A tryptophan on a helix was the landmark of this site on the target, a BED-type domain-containing protein. Its broad indole ring lay among other hydrophobic side chains, with arginines on nearby strands. The binder was an antibody Fv, made of a VH and a VL chain. Every structure and outcome described here was computed, and none came from an assay.

Target sequence: MLQINTSKVSRWDQHGREHVVQVQRKGAQRTIRCDTCGWRKNAQFLPWLKAEEHLAEEHQATVDPSAG

Starting design: VH: QVQLVQSGAEVKKPGASVKVSCKASGYTFSGDFINWVRQAPGQGLEWMGWIDTNSGTTNYAQKVQGRVTMTADTSTSTAYMDLRSLRSDDTAVYYCARSLGDPLTGYYEPLTVWGQGTTVTVSS VL: DIVMTQTPLSLSVTPGQPASISCKSSQSLVASDGYTKLYWYLQKPGQPPQLLIYEADQRFSGVPDRFSGSGSGTDFTLKISRVEAEDVGIYYCMQMLQTPWTFGQGTKVEIK

Structure prediction before any mutation:
């Protein structure tokens, strides 16, 4: 029985808006989906890193502005 | 650009403690695993442990269990490694390195971002 | 603990010639999800390690295609098809199947 595991990668843009990529694992399958723009991908390798790169490149979401 | 920036070199006597910092630059911690890896002069790499920056959960290598404390401050996106009861064989460069992943499933991506290293010298 | 054994420990290579580094693990590195938790790093002089190969045979972003990884189970190989001056340093294999994460002893690659 394969478990479905869902986690997320959250980053904030310079306007304080949160952008989230959902990461779903089912066995060896990995699907990533951006809640902001609907981008999705079957990311066989490095789904969390690819999610972070997407958020930075497409949404300029790299930091939490409240932390700085 | 995602970076990890570490505190400066330390010179210590046996029996003392050292606390090395590792600050995220260009991003903030969000579920990162910060790993600590050391390298004695002329030797290979030795993993010391990790901290899950979100939960504060730690996993220490048995060789340093009882002498090490790893912490993280999410408000400053800084991780710390405190090594106590120093011995001369703790002389090493100490690296922090991050892994992304999912602690609930035990999935870890490789160590892709490394700090510049902090030299700790323990001598009498 | 999973023991990682590299051979050779030192390698002197004429520029432009191939190099090959072996890494053996004391147990299979294939995880229950089917992925092989074997990684290759290069540590250039005075620098932290940098990732070259992940999951045994996948090149990390920005790594030249002269680097390739192969192997499965317990036996792994890193190959450099044409060694360049910038490839000098110490190569480590590493496992991330189970804690403690462990490294091979390192293979020092020099230009002769």

Numbering ran sequentially along each chain, without an antibody numbering scheme. Binder residues are marked VH or VL, and all others belong to the target. The tryptophan was W48, which shared its helix with L49 and E52, just after the loop carrying F45 and L46. In each round a script made one or two swaps in the best design so far, called the parent sequence.

Round 1 reversed two charges in CDR-H3 with VH R98D and VH E109R. VH R98 had formed a salt bridge with target E52, close to R11, while VH E109 had rested against L46 and W48 and hydrogen-bonded to the backbone of W48 and L49. The pair was predicted to diminish binding sharply. No reliable complex emerged. Plausibly, aspartate repelled E52, and arginine could not accept hydrogen bonds from the backbone as glutamate could.

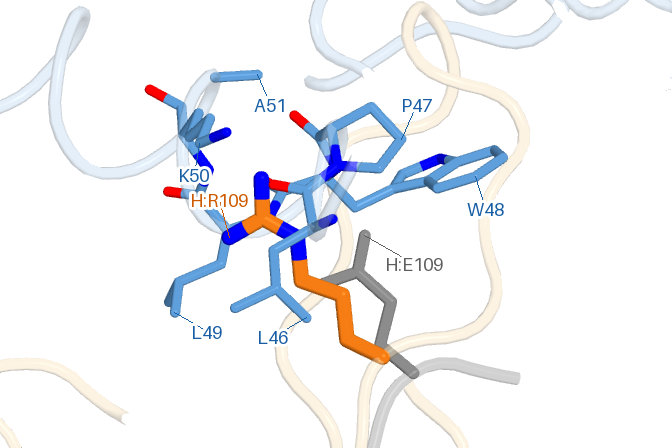
VH E109R overlaid on the parent's pose near target L46, W48 and L49, with the old side chain gray, the new one orange and target residues blue. Each close-up shows one of several predicted models, with close polar atoms joined by dashes; a bond that most other predictions lack is treated as absent in the text.

Round 2 combined VH T28M and VH D102N. The threonine, in CDR-H1, had touched target V63 and D64 and hydrogen-bonded to the D64 backbone; the aspartate had lain against W48. This variant was far inferior by the score and could not be placed with confidence. Losing either the hydroxyl or a negative charge near an arginine-rich surface could have been responsible.

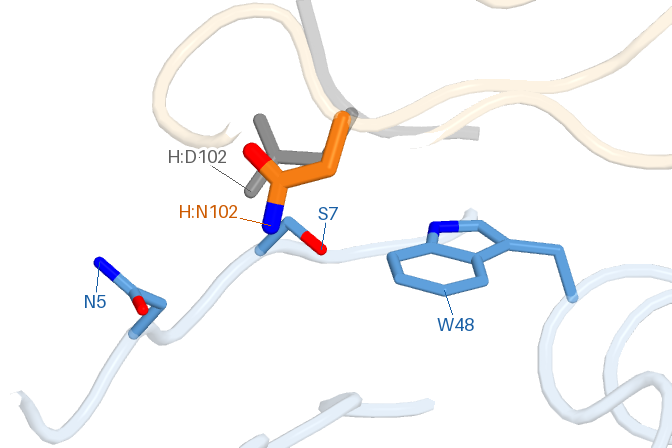
VH D102N overlaid on the parent's pose beside target N5, S7 and W48.

In round 3, VH R98Y alone replaced the arginine paired with target E52. A much weaker binder was expected, and the model found no dependable pose. Tyrosine would have removed both the repulsion from R11 and the salt bridge, which suggested that the bridge mattered more.

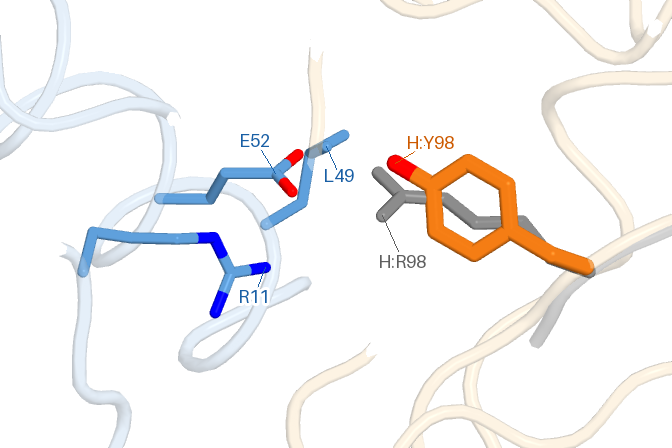
VH R98Y overlaid on the parent's pose near target R11, L49 and E52.

Round 4 tested VL Y54V, at a framework position whose ring had leaned on target F45 and L46. The swap was predicted to boost binding and entered the parent sequence. Valine kept only the L46 contact, and neighbouring VL E55 gained a salt bridge with R30. Meanwhile, VH T28 lost touch with V63, and VH S30 and VL Y35 lost backbone hydrogen bonds to S10 and Q44, respectively. The smaller side chain may have let the Fv settle into a better position.

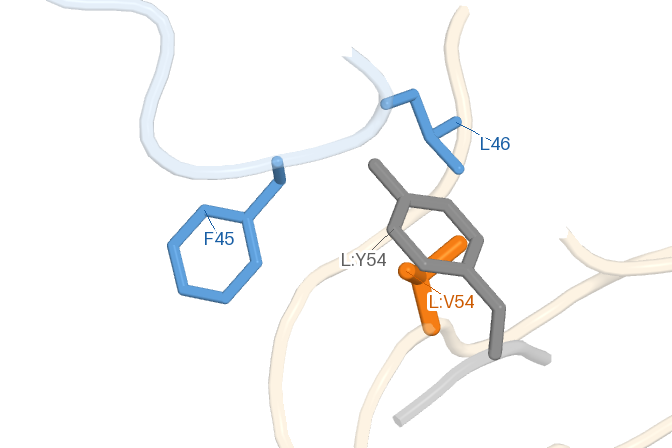
VL Y54V beside target F45 and L46.

Round 5 paired VH L100F with VL Q58S. The CDR-H3 leucine had nestled against target W48 and L49, and the CDR-L2 glutamine against F45. By the score, the result was inferior. Yet phenylalanine extended its reach to E52, serine still met F45, and VL V54 picked up F45 too, so the contacts did not explain the decline.

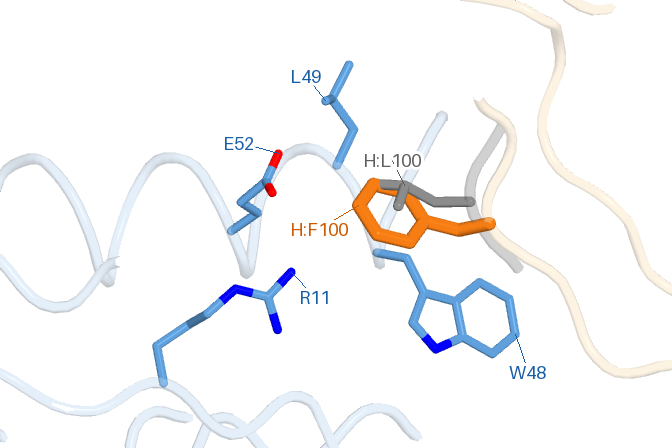
VH L100F among target R11, W48, L49 and E52.

Round 6 made two swaps in CDR-H3, VH T105Q and VH P110G. Threonine had contacted target N5 and hydrogen-bonded to R25, and proline had sat against L46. Predicted binding diminished greatly, leaving no trustworthy pose. Glycine may have loosened a loop that proline had stiffened, or glutamine may have been too long for the R25 hydrogen bond.

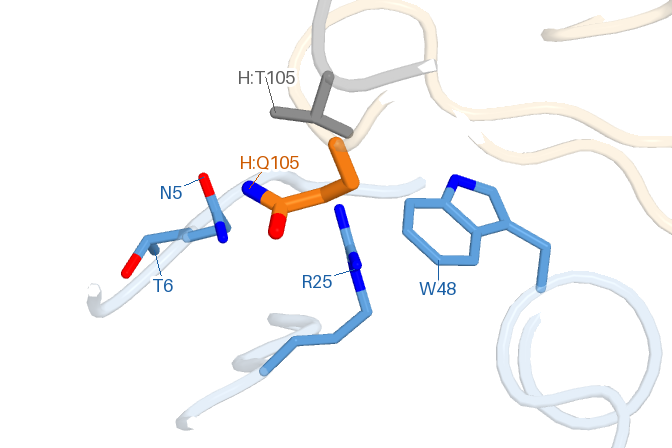
VH T105Q overlaid on the parent's pose near target N5, R25 and W48.

VH G101D and VL F60W followed in round 7. The glycine had only grazed target W48, whereas the CDR-L2 phenylalanine had covered L46 and L49. The variant was expected to be a far weaker binder, and its placement was uncertain. Both swaps added bulk beside the hydrophobic patch, and one added charge, so crowding or a buried carboxylate was a possible cause.

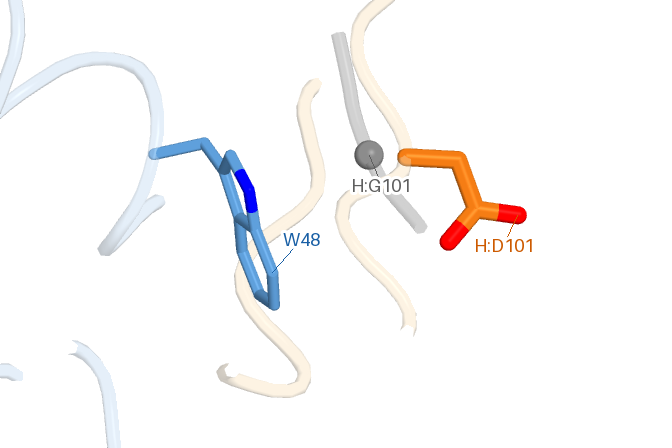
VH G101D overlaid on the parent's pose next to target W48.

Round 8 introduced VH L100Y and VH Y107W. The leucine had touched target W48 and L49, and the tyrosine had lain against R25, R30 and W48. This combination proved far inferior by the score. The new rings kept those contacts: VH Y100 also hydrogen-bonded to R11 and E52, and VH W107 reached P47. VL D33 gained a salt bridge with R25, while VH T105 lost its hydrogen bond there. That one loss hardly accounted for so large a drop, a reminder that more contacts need not mean a better design.

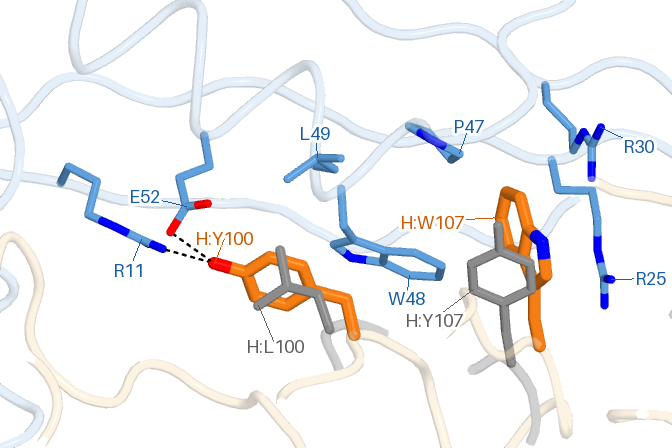
VH Y107W and VH L100Y with target R11, R25, R30, P47, W48, L49 and E52.

Round 9 brought VH G26L, at a CDR-H1 glycine that had brushed target T62, and VH R98G, at the partner of E52. Binding was predicted to diminish steeply, and no credible complex was found. Like aspartate and tyrosine, glycine could not supply the salt bridge, although the added leucine might also have done harm.

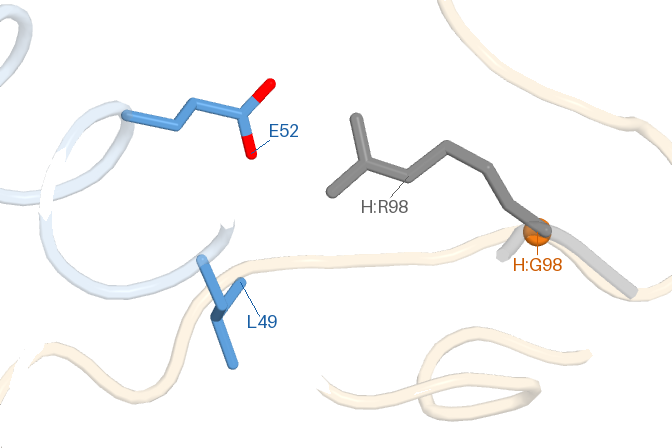
VH R98G overlaid on the parent's pose near target L49 and E52.

In round 10 the swaps were VH L100I and VH P110W, where leucine had met target W48 and L49 and proline had met L46. The expectation was a much weaker binder, with no settled pose. Both replacements were hydrophobic, so shape seemed the likelier problem: isoleucine branches close to the backbone, and tryptophan needs far more room than proline.

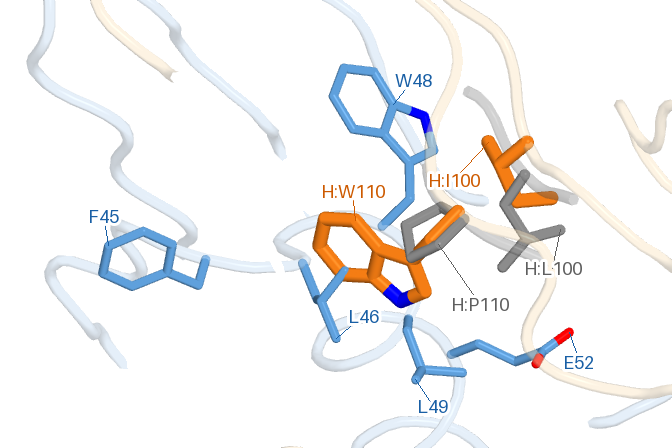
VH L100I and VH P110W overlaid on the parent's pose by target F45, L46, W48 and L49.

Round 11 coupled VH Y107I with VL D33F. The tyrosine had spanned target R25, R30 and W48, and the CDR-L1 aspartate had formed a salt bridge with R30. The design was inferior by the score. Isoleucine held R25 and W48 but missed R30, and phenylalanine touched G27 instead. VL Y35 gained a hydrogen bond to R30 but left F45, and VH T105 lost its bond to R25. Depriving R30 of both a ring and a countercharge probably outweighed the gain.

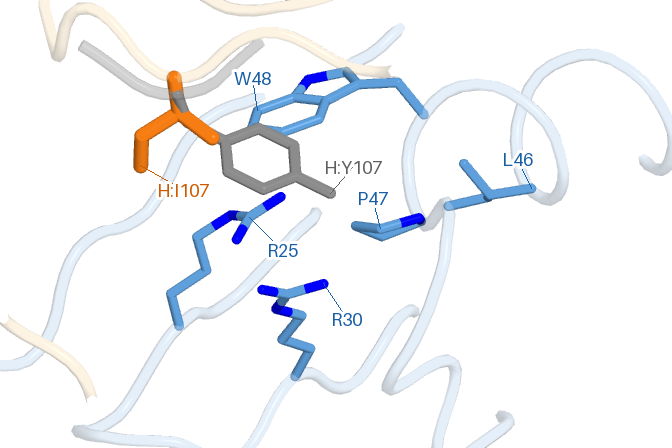
VH Y107I with target R25, R30, L46 and W48.

Round 12 altered CDR-L1 with VL Y35H and VL K37Q. The tyrosine had touched target A28, R30 and F45 and hydrogen-bonded to the A28 backbone; the lysine had held its positive charge close to R30. Together the swaps were predicted to boost binding, and both were carried forward. Histidine kept the A28 and R30 interactions, and glutamine only skimmed R30. VL D33 added a salt bridge with R25, and VL V54 met F45. Relief of charge repulsion was an attractive explanation, though neither swap was tested alone.

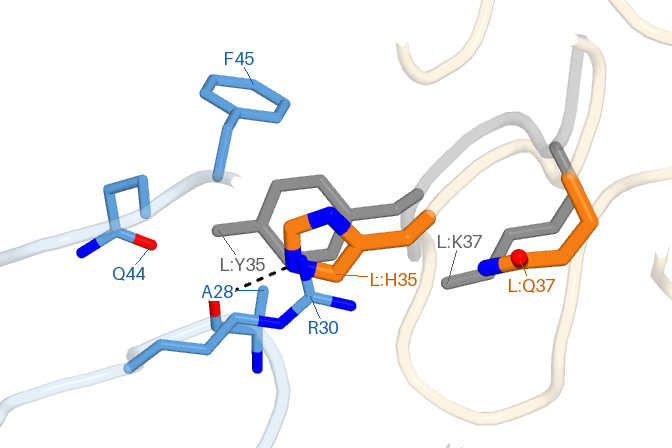
VL Y35H and VL K37Q near target A28, R30, Q44 and F45.

Round 13 tried VH E109M and VL H35S. Glutamate had hydrogen-bonded to the backbone of target W48 and L49, and histidine to that of A28 while also contacting R30. The variant scored as far inferior and lacked a convincing pose. Methionine, like arginine earlier, offered no carboxylate to the backbone amides at the start of the helix, and serine may have been too short to replace the ring.

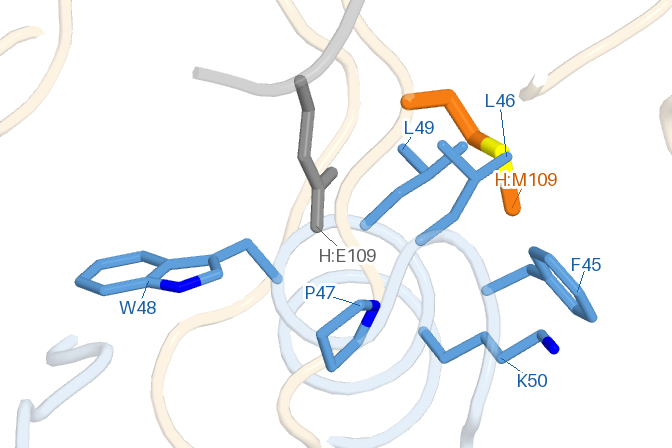
VH E109M overlaid on the parent's pose near target L46, P47, W48 and L49.

Round 14 combined VH L100F with VH Y108F. Leucine had lain against target W48 and L49, while tyrosine had made no lasting target contact. A stronger binder was expected, and both swaps joined the parent sequence. VH F100 again added E52, while VH F108 stayed out of steady contact. VH D102 gained a salt bridge with R25 as VL D33 lost its own, and VH T105 left N5. Since VH L100F had also appeared in the inferior round 5 variant, its value probably depended on the accompanying swap or the changed parent.

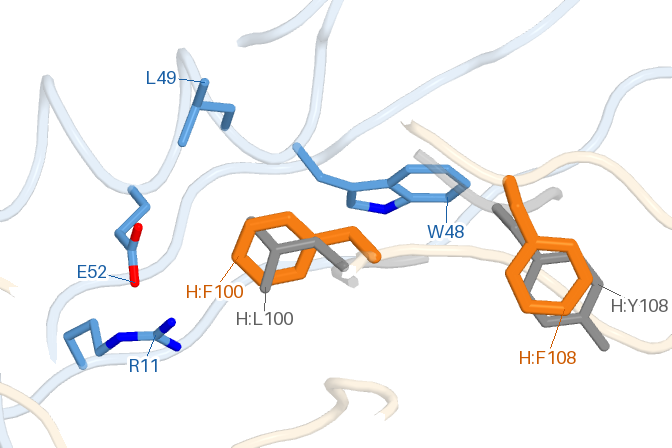
VH L100F and VH Y108F, with target R11, W48, L49 and E52.

Round 15 installed two tryptophans, VH T28W and VL V54W. Threonine had touched target V63 and hydrogen-bonded to the D64 backbone, and valine had adjoined F45 and L46. The pair was predicted to diminish binding severely, and no clear pose survived. Either ring might have been too large, which would fit the earlier preference for valine over tyrosine at VL 54.

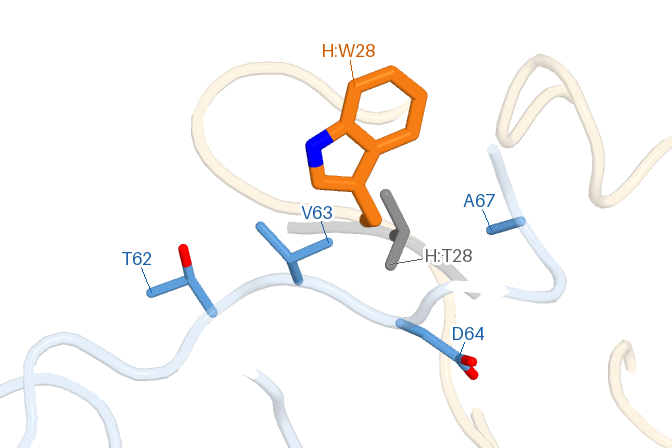
VH T28W near target T62, V63, D64 and A67.

Round 16 made VH F100I and VL Q58L. Phenylalanine had contacted target W48, L49 and E52, and glutamine had lain beside F45. By the score this was far inferior, with no dependable placement. As in round 10, isoleucine may have fitted poorly against the helix, but again it came with a second swap.

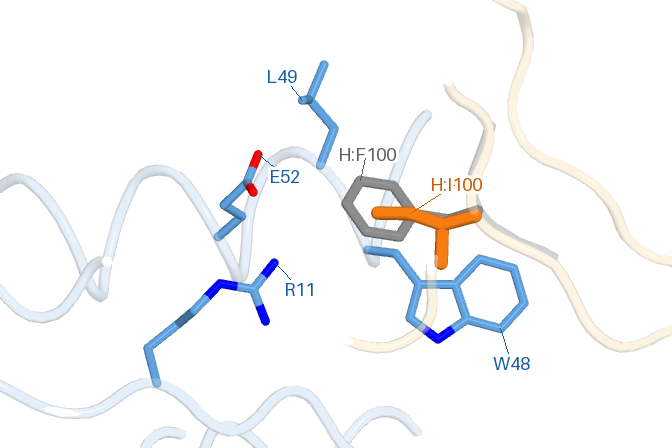
VH F100I overlaid on the parent's pose among target R11, W48, L49 and E52.

Round 17 tested VH F29L, at a CDR-H1 residue that had only brushed target D64. Predicted binding was essentially unchanged, and the parent sequence stayed. Leucine grazed A67 instead, suggesting that this position contributed little to the interface.

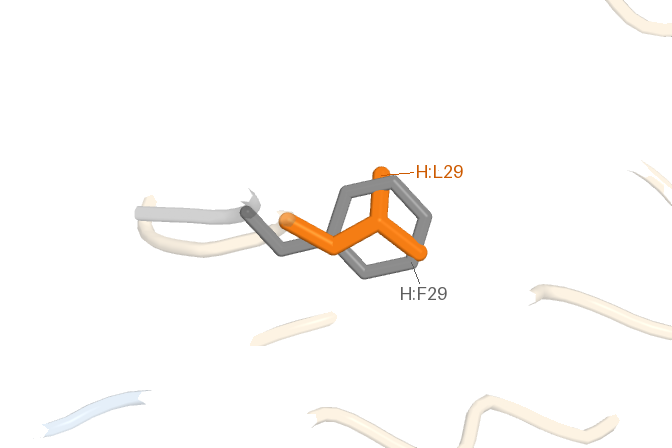
Close-up of VH F29L, with no target residue near enough to be drawn.

The best design overall came from round 14 and carried VH L100F, VH Y108F, VL Y35H, VL K37Q and VL Y54V. It was far superior to the start by the score, although its predicted interface was only moderately confident.

Final design: VH: QVQLVQSGAEVKKPGASVKVSCKASGYTFSGDFINWVRQAPGQGLEWMGWIDTNSGTTNYAQKVQGRVTMTADTSTSTAYMDLRSLRSDDTAVYYCARSFGDPLTGYFEPLTVWGQGTTVTVSS VL: DIVMTQTPLSLSVTPGQPASISCKSSQSLVASDGHTQLYWYLQKPGQPPQLLIVEADQRFSGVPDRFSGSGSGTDFTLKISRVEAEDVGIYYCMQMLQTPWTFGQGTKVEIK

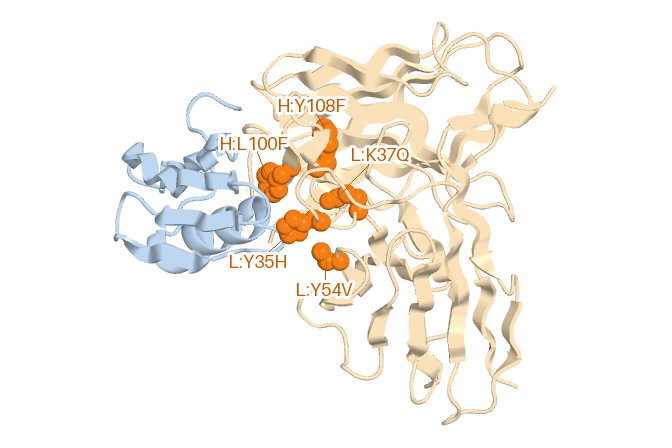
The whole final complex, with the target pale blue, the binder pale orange and side chains that differ from the start as orange spheres.

The predictions favored close-fitting hydrophobic cover for target F45, L46, W48 and L49, supplied by phenylalanine at VH 100 and VL 60, proline at VH 110 and a small valine at VL 54. Around it they favored specific polar partners: arginine at VH 98 for E52, glutamate at VH 109 for the W48 and L49 backbone, and threonine at VH 28 for the D64 backbone. Target R25 and R30 were best met by the acids VH D102, VL D33 and VL E55 and the rings VH Y107 and VL H35, with neutral glutamine at VL 37.

Designs fared badly when they gave up VH R98 or VH E109, put isoleucine at VH 100, or added tryptophan at the interface. Most of these lessons rested on paired swaps; the clearest single-swap predictions were to keep VH R98 and to prefer valine to tyrosine at VL 54.